# Antibody Fv variants against flagellar export protein FliJ

The target is the flagellar export protein FliJ from Cryobacterium, possibly one domain of it. Residues are numbered sequentially along each chain.

Target sequence: MDPRLERLVAERASLAAESERLAALLAAERSGRALRAISLAYGTGCKDDFERERQCRADEEQMKQVRSLTRALDRQYHHLTTSARAARESG

Starting antibody, heavy chain (H:) and light chain (L:): VH: EVQLVESGGGLVQPGGSLRLSCAASGFDIELYAIHWVRKAPGKGLEWVARILAANGSTRYADSVKGRFTISADTSKNTAYLQMNSLRAEDTAVYYCSRQERLISSGLGYWGQGTLVTVSS VL: DIQMTQSPSSLSASVGDRVTITCRASQDIGSYLAWYQEKPGKAPKLLIYSASTLQSGVPSRFSGSRSGTDFTLTISSLQPEDFATYYCQQYNYNVWTFGQGTKVEIK

Computed backbone of the complex, before any changes:
Amino acid sequence: MDPRLERLVAERASLAAESERLAALLAAERSGRALRAISLAYGTGCKDDFERERQCRADEEQMKQVRSLTRALDRQYHHLTTSARAARESG
Amino acid sequence: EVQLVESGGGLVQPGGSLRLSCAASGFDIELYAIHWVRKAPGKGLEWVARILAANGSTRYADSVKGRFTISADTSKNTAYLQMNSLRAEDTAVYYCSRQERLISSGLGYWGQGTLVTVSS
Amino acid sequence: DIQMTQSPSSLSASVGDRVTITCRASQDIGSYLAWYQEKPGKAPKLLIYSASTLQSGVPSRFSGSRSGTDFTLTISSLQPEDFATYYCQQYNYNVWTFGQGTKVEIK
């Protein structure tokens, strides 16, 4: 197998694992989020409320990046496999 | 093989601007986050900025936020660091680096560095 | 930002010595920690990532460990080529930060 394709397969598995990990983290971090939002809006939030919301937003941003990377990786994998097939068929 | 080649360093006066380039080969910069790391004379390594071109996500160290802009041109497989409002403490060798893996990991690939000197 | 406090700042050692360098994170970073070796005039070299995973091509005398927010780099038997400056670095996907470095010098 092309070493580039082998690398992409390994990276795809890592992205899937990271997505699963982040989903679990976000499920916990989003628990009580509405209550935190109310506390922060009324100025009654504590330091932990600010930190939990910050961490939740950071993990959401990371999930967005993982999804974008997965789409980009899938496009490159498709291009490499399609190009290899086209080269064999023309030659 | 993965290669990163920095260019654009030089001597510049305080308050000036400089744009560094990082030409990448052997991988697609859309997939791998590109980082800038600097080493000032007599000081340790300092992480400066990163870009993930796949979604345009950027991050900056507090020391450069608002003055430096990281960008990428995926058609040229090249990342850039636009440095504005330069100060003497920005004097350093600037390295372009790539993460070992697509998701957060150590910086497994480094260029040779380009020297930026900010002096009157 | 997450602060990485590295100790010692420098140490002197002989070939064959066991060398231990520590790094403490100001908050939980999980295992998202890397160790680098830097020699004068050369780009840094990644030694360890994920706190304890040895990078390909790095000699097995290097090892890393984690206990909570405390991280350790160990060189089991120091070699002449290991005299260098070592950095820890957290990469928990937000803003990345390096420790201040540990210079390992020949005694």

Every structure and effect described here is a plausible but untested prediction from a structural model.

## H:A54K, H:R101Y and L:Y32S

The first candidate changes three loops of the starting antibody, which is the current lead. H:Ala54 (CDR-H2) lightly touches target Ser68, Leu69 and Ala72. H:Arg101 (CDR-H3) forms a salt bridge with target Glu11 and hydrogen-bonds to Ser14, and L:Tyr32 (CDR-L1) hydrogen-bonds to target Arg21.

The candidate is a far poorer predicted binder, so the lead stays. The model settles on no reliable placement, leaving no new contacts to read. Serine is much shorter than tyrosine and may not reach Arg21, but the three swaps cannot be separated.

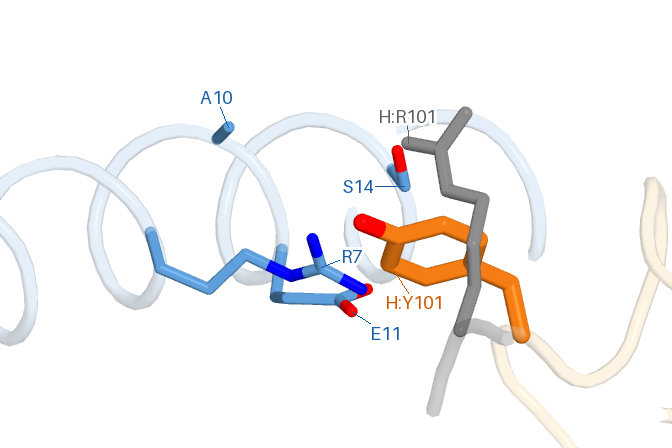
H:R101Y laid onto the earlier design's pose, near target Arg7, Ala10, Glu11 and Ser14, with the old side chain gray, the new one orange and the target's residues blue. These views use one predicted model apiece and draw its polar contacts as dashes; the text goes by what most predictions agree on, which may be fewer bonds.

## H:L31M, H:L52M and H:E100V

In the lead, H:Leu31 (CDR-H1) rests against target Ala72 and Leu73, while H:Leu52 (CDR-H2) covers Gln65 and Leu69. H:Glu100 (CDR-H3) has no lasting contact with the target.

By the score this candidate is inferior, and it is set aside. Again the predicted placement is too uncertain to show what the new residues touch. Methionine is hydrophobic like leucine, so simple chemistry does not explain the drop.

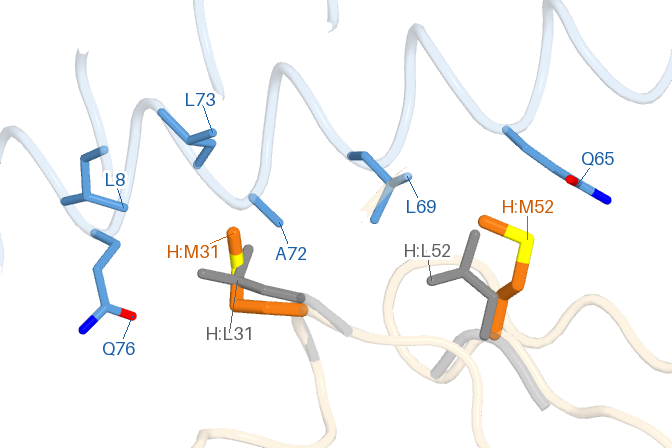
H:L31M and H:L52M beside target Leu8, Gln65, Leu69, Ala72, Leu73 and Gln76.

## H:L31D, H:S57G and L:Y93M

H:Leu31 returns, with its contacts to target Ala72 and Leu73. H:Ser57 (CDR-H2) hydrogen-bonds to target Gln65. L:Tyr93 (CDR-L3) lies against target Ala58, Asp59 and Gln62 and hydrogen-bonds to Asp59.

Together these swaps are expected to reduce affinity greatly, and the lead is unchanged. No dependable pose emerges. Aspartate would set a negative charge against nonpolar Ala72 and Leu73, a plausible part of the penalty, though its share is unknown.

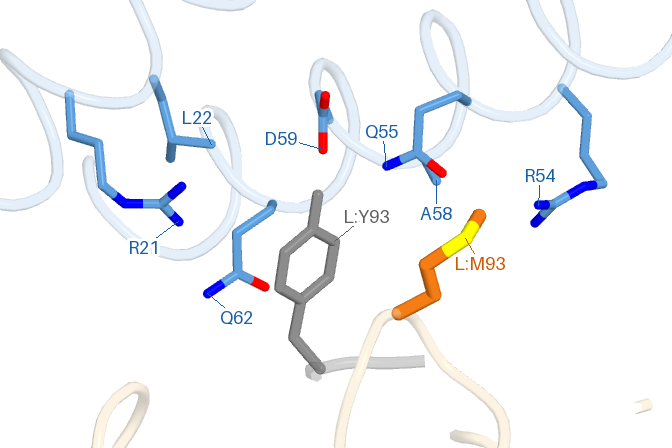
L:Y93M laid onto the earlier design's pose, near target Arg21, Leu22, Arg54, Gln55, Ala58, Asp59 and Gln62.

## H:L52D, H:N55Y and L:Y93R

This candidate revisits H:Leu52, which covers target Gln65 and Leu69, and L:Tyr93, with its contacts to Ala58, Asp59 and Gln62. It also alters H:Asn55 (CDR-H2), which sits against target Ser68.

The result is far inferior by the score, and the current lead holds. The model is unsure where the binder sits, so the new contacts stay unknown. A charged aspartate is a poor match for target Leu69, which may contribute, but the trio gives no way to apportion the loss.

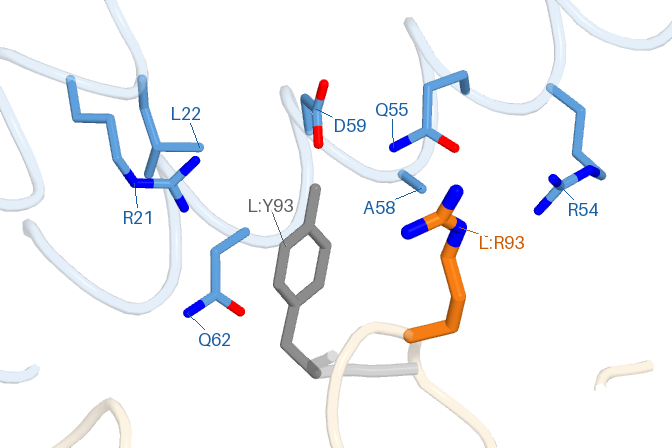
L:Y93R laid onto the earlier design's pose, near target Arg21, Leu22, Arg54, Gln55, Ala58, Asp59 and Gln62.

## H:L52Q

Here H:Leu52 changes alone, so its effect can be read directly. The leucine touches target Gln65 and Leu69.

Predicted affinity is essentially unchanged, and the lead is kept. H:Gln52 still rests against Leu69 but gives up Gln65, and H:Ile103 loses its contact with target Leu15. Glutamine is uncharged and similar in size to leucine, which may be why the position tolerates it.

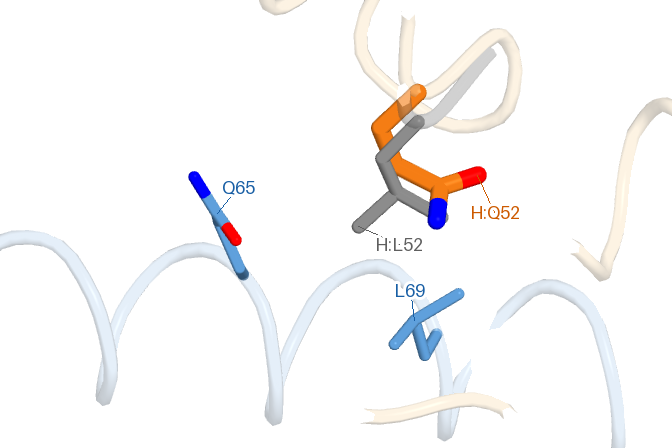
H:L52Q beside target Gln65 and Leu69.

## L:G30R

Another single swap: L:Gly30 (CDR-L1) has no side chain and makes no lasting contact with the target.

The candidate is a far better predicted binder and becomes the current lead. L:Arg30 forms salt bridges with target Glu29 and Asp59 and lies along Leu25 and Gln55, although it also sits near the like-charged Arg21. L:Asp1 gains a salt bridge with target Arg54, while H:Ile103 loses Leu15 and L:Tyr93 loses its hydrogen bond to Asp59. The likely driver is a positive charge placed between two acidic residues.

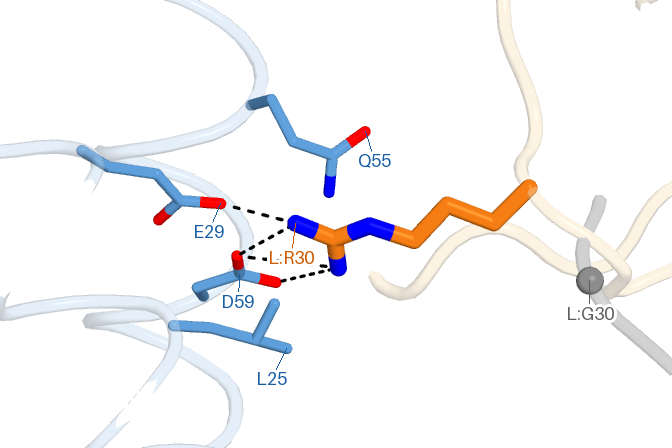
L:G30R beside target Leu25, Glu29, Gln55 and Asp59.

## H:R101S, L:R30G and L:Y93D

One swap here restores the glycine at L:30, where L:Arg30 pairs with target Glu29 and Asp59. H:Arg101 now hydrogen-bonds to target Ser14. L:Tyr93 hydrogen-bonds to Arg21 and lies against Leu22, Ala58, Asp59 and Gln62.

This candidate is expected to reduce affinity by a large margin, so it is not carried forward. L:Gly30 makes no lasting contact, H:Ser101 only grazes target Glu11, and L:Asp93 forms a salt bridge with Arg54. Contacts from H:Glu30 to Ala72, H:Leu52 to Gln65 and L:Asp1 to Arg54 also vanish. Losing the charge pairs of L:Arg30 probably matters, since that residue helped when tested alone.

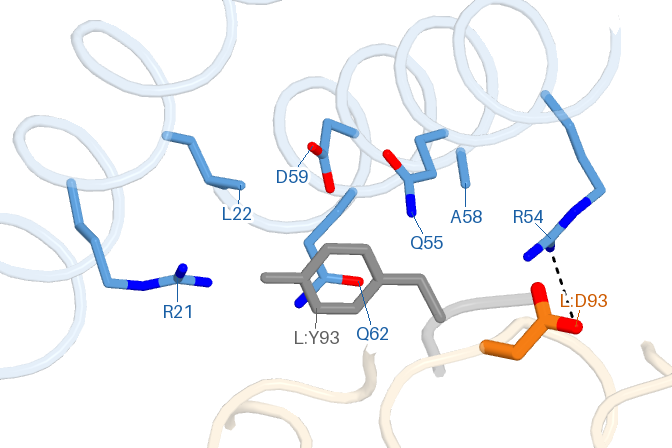
L:Y93D beside target Arg21, Leu22, Arg54, Gln55, Ala58, Asp59 and Gln62.

## H:R59W, L:D28N and L:N92R

H:Arg59 (CDR-H2) forms a salt bridge with target Glu61. L:Asp28 (CDR-L1) comes only lightly near target Gln55, and L:Asn92 (CDR-L3) hydrogen-bonds to Gln55.

The combination is a better predicted binder and takes over as the lead. H:Trp59 trades Glu61 for contact with Gln65. L:Asn28 hydrogen-bonds to target Glu51 and to the backbone of Gly45, and its own backbone bonds to Gln55. L:Arg92 forms a salt bridge with Asp59 and hydrogen bonds to Gln62 and to Gln55, including the latter's backbone. H:Asn55 also gains a hydrogen bond to Ser68. The extra charge pairing at Asp59 may help, but no swap was tested alone.

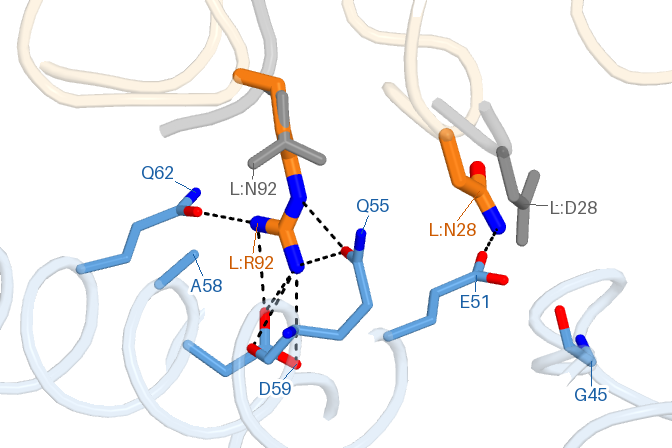
L:N92R and L:D28N beside target Gly45, Glu51, Gln55, Ala58, Asp59 and Gln62.

## H:A33Q, H:L102Q and L:Y93S

H:Ala33 (CDR-H1) has no steady target contact. H:Leu102 (CDR-H3) rests against target Glu11, Leu15 and Leu69. L:Tyr93 now touches Arg54 and Ala58 and hydrogen-bonds to Gln55.

By the score this candidate is superior, and it becomes the current lead. H:Gln33 hydrogen-bonds to target Gln65, H:Gln102 keeps Glu11 and Leu15 but not Leu69, and L:Ser93 makes no lasting contact. H:Ala54 now meets Leu69, H:Arg101 bonds to Ser14, and L:Arg92 drops Gln62. The new polar contact at H:33 may help offset the lost tyrosine contacts; the individual effects remain unresolved.

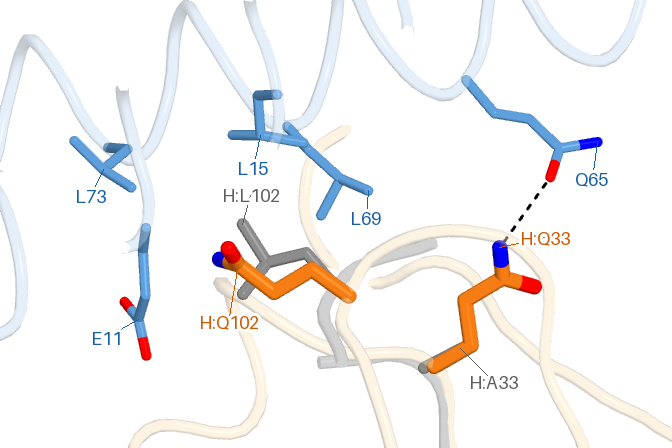
H:L102Q and H:A33Q beside target Glu11, Leu15, Gln65, Leu69 and Leu73.

## H:I103A, L:A51E and L:R92N

H:Ile103 (CDR-H3) lies against target Glu18, and L:Ala51 (CDR-L2) has no steady contact. L:Arg92 holds Asp59 through a salt bridge and Gln55 through hydrogen bonds.

The candidate is a poorer predicted binder, and the lead remains. H:Ala103 and L:Asn92 make only slight contacts, the latter with Ala58, while L:Glu51 still touches nothing steadily. H:Arg101 loses Ser14, and H:Gln102 loses both Glu11 and Leu15. Neutral asparagine cannot replace arginine's salt bridge, a likely contributor among three swaps.

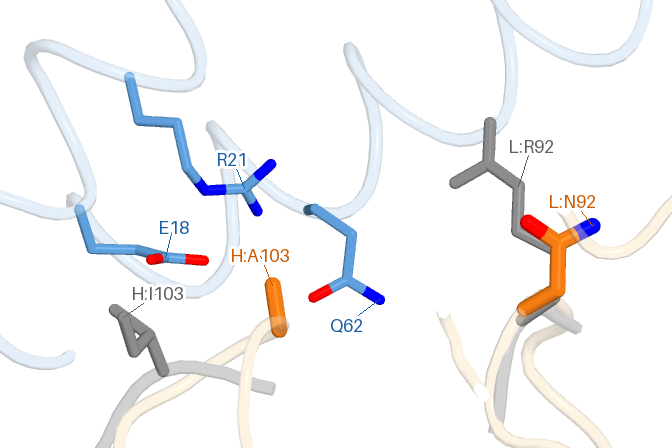
H:I103A and L:R92N beside target Glu18, Arg21 and Gln62, with the old binder laid onto the new pose.

## H:Q33A, H:Q102R and L:R92N

H:Gln33 hydrogen-bonds to target Gln65, H:Gln102 rests against Glu11 and Leu15, and L:Arg92 engages Asp59 and Gln55.

Predicted affinity falls steeply, and the lead stays in place. H:Arg102 does gain a salt bridge with target Glu11 and touches Leu73, but H:Ala33 has no lasting contact and L:Asn92 only skims Ala58. The hydrogen bonds from H:Tyr32 to Glu11 and H:Arg101 to Ser14 also disappear. The one new charge pair apparently does not offset these losses, whose separate weights are unknown.

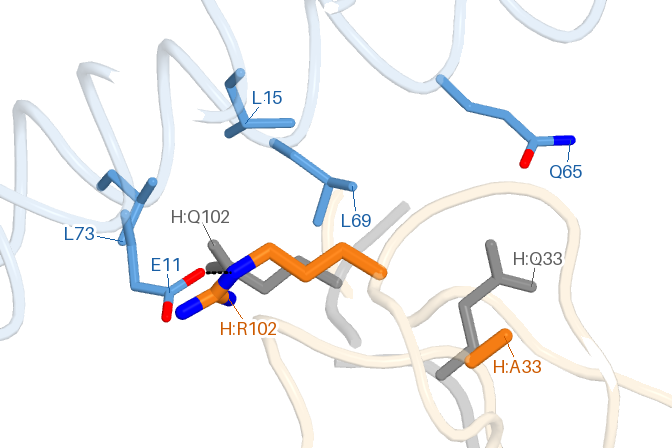
H:Q102R and H:Q33A beside target Glu11, Leu15, Gln65, Leu69 and Leu73.

## H:L52F, L:Y32W and L:N94Q

H:Leu52 covers target Gln65 and Leu69. L:Tyr32 hydrogen-bonds to Arg21 and Gln62 and lies against Gln62, while L:Asn94 (CDR-L3) touches Glu61.

This is a far poorer predicted binder, and it is dropped. The whole pose shifts. H:Phe52 meets Ser68 and Leu69, L:Trp32 keeps only its contact with Gln62, and L:Gln94 adds a hydrogen bond to Glu61. H:Arg101 gains a salt bridge with Glu11, but H:Glu30 loses Ala72, Gln76 and its salt bridge with Arg75. That lost charge pair may weigh heavily, though which swap moved the binder is unclear.

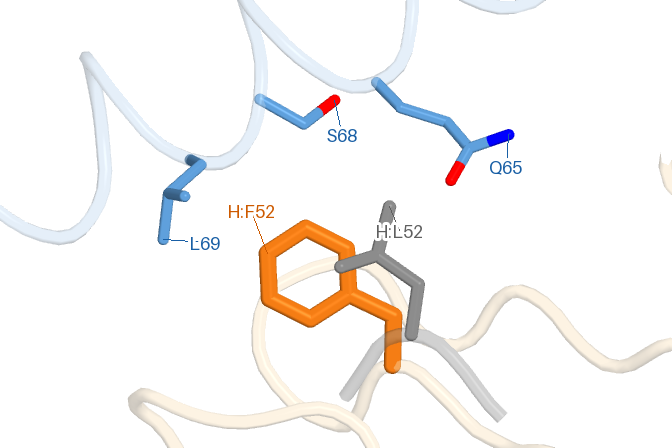
H:L52F beside target Gln65, Ser68 and Leu69.

## H:Q102E

Only H:Gln102 changes here, from its place against target Glu11 and Leu15.

The swap is expected to reduce affinity, so the lead is retained. H:Glu102 makes only slight contacts with Ser14, Leu15, Glu18 and Leu69. H:Ile103 gains Gln62, but H:Glu30 loses its hydrogen bond to Gln76 and H:Ala54 its contact with Leu69. A negative charge close to acidic Glu11 and Glu18 is the probable problem.

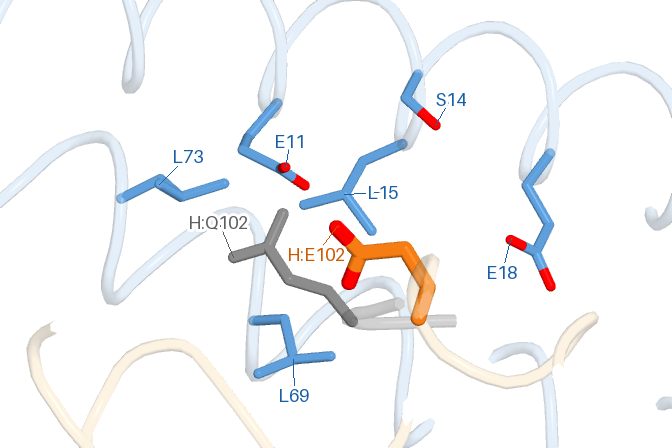
H:Q102E beside target Glu11, Ser14, Leu15, Glu18, Leu69 and Leu73.

## H:D28E, H:R101S and H:S104R

H:Asp28 (CDR-H1) hydrogen-bonds to target Gln76, H:Arg101 bonds to Ser14, and H:Ser104 (CDR-H3) lightly touches Gln62.

The score places this candidate level with the lead, which is kept. H:Glu28 still rests against Gln76 without the hydrogen bond, H:Ser101 only nears Ser14, and H:Arg104 settles against Gln62. L:Arg92 regains a hydrogen bond to Gln62. Small gains and losses may cancel.

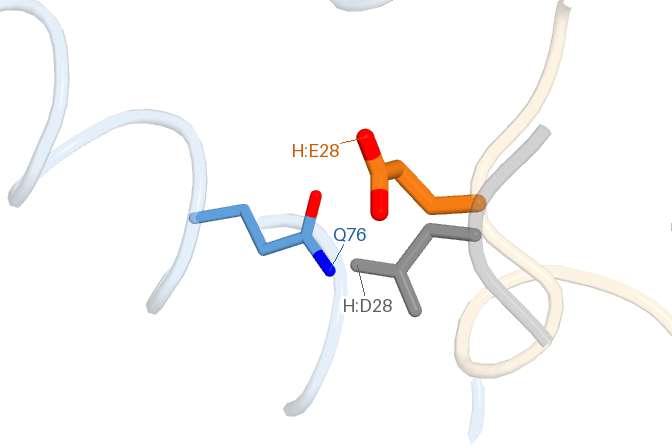
H:D28E beside target Gln76.

## H:E30D, H:R101S and L:R92N

H:Glu30 (CDR-H1) forms a salt bridge with target Arg75, hydrogen-bonds to Gln76 and lies against Ala72. H:Arg101 bonds to Ser14, and L:Arg92 engages Asp59 and Gln55.

The candidate is inferior by the score and goes no further. H:Asp30 keeps the salt bridge but loses Ala72 and Gln76, as might be expected from its shorter side chain. H:Ser101 has no steady contact, and L:Asn92 makes only slight ones with Gln55 and Ala58. The loss cannot be assigned to one swap.

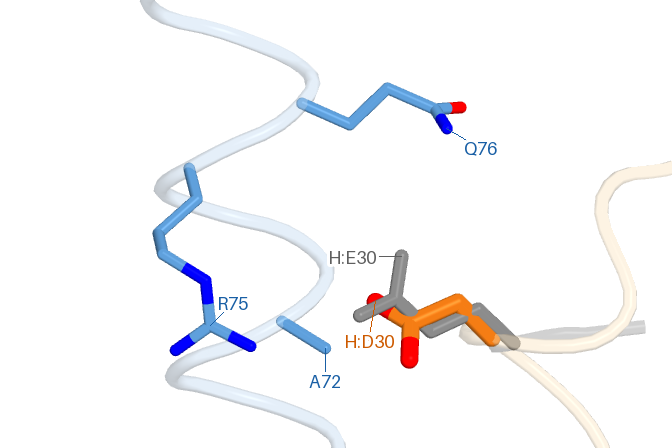
H:E30D beside target Ala72, Arg75 and Gln76.

## H:R101K

H:Arg101 is changed alone, giving up a side chain that hydrogen-bonds to target Ser14.

Predicted affinity is about the same, and the lead is not replaced. H:Lys101 only approaches Ser14, and H:Gln33 loses its hydrogen bond to Gln65, while H:Ile103 gains Gln62, Gln65 and Val66. Those added contacts may compensate.

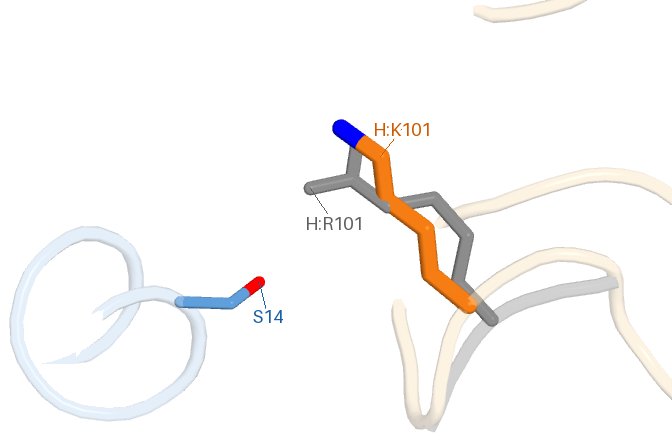
H:R101K beside target Ser14.

## The best design

The best design carries H:A33Q, H:R59W, H:L102Q, L:D28N, L:G30R, L:N92R and L:Y93S. It is a far better predicted binder than the starting antibody.

Final antibody, heavy and light chains: VH: EVQLVESGGGLVQPGGSLRLSCAASGFDIELYQIHWVRKAPGKGLEWVARILAANGSTWYADSVKGRFTISADTSKNTAYLQMNSLRAEDTAVYYCSRQERQISSGLGYWGQGTLVTVSS VL: DIQMTQSPSSLSASVGDRVTITCRASQNIRSYLAWYQEKPGKAPKLLIYSASTLQSGVPSRFSGSRSGTDFTLTISSLQPEDFATYYCQQYRSNVWTFGQGTKVEIK

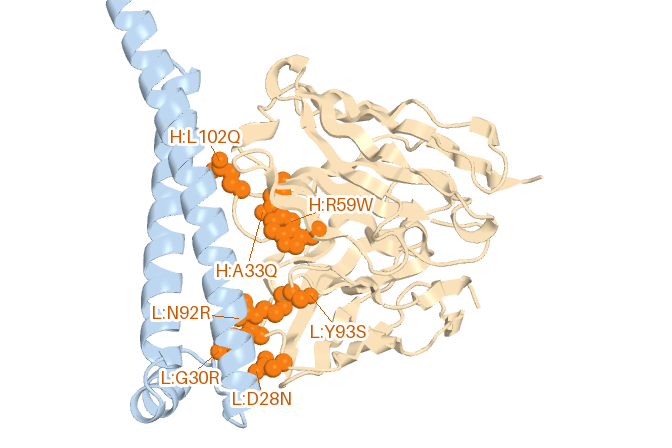
The whole final complex, with the target pale blue, the binder pale orange and the side chains that differ from the start shown as orange spheres.

## What this target wants from a binder

The predictions most clearly favor a long, positively charged side chain at L:30, where arginine reaches target Glu29 and Asp59. Arginine at L:92 also suits Asp59 and Gln55; every candidate returning it to asparagine scores worse, though always alongside other swaps. Asparagine at L:28 fits near Glu51, again on combined evidence.

On the heavy chain, H:Glu30 matches target Arg75, and H:31 offers a nonpolar surface to Ala72 and Leu73. H:52 accepts leucine or glutamine against Leu69; the other residues tried there appear only in losing combinations. At H:102, neutral glutamine is favored over glutamate, which brings like charge near Glu11 and Glu18. Arginine there fared badly, but only in company. Glutamine at H:33 offers Gln65 a polar partner.

Some positions look forgiving. H:Arg101 can become lysine at little predicted cost, and L:Tyr93 can become serine within an improved combination. L:Tyr32 seems worth keeping, since both replacements fell in much weaker candidates, neither tested alone. Overall, the predictions favor positive charge facing the target's acidic patches, and advise against adding negative charge beside them or trimming the side chains that reach them.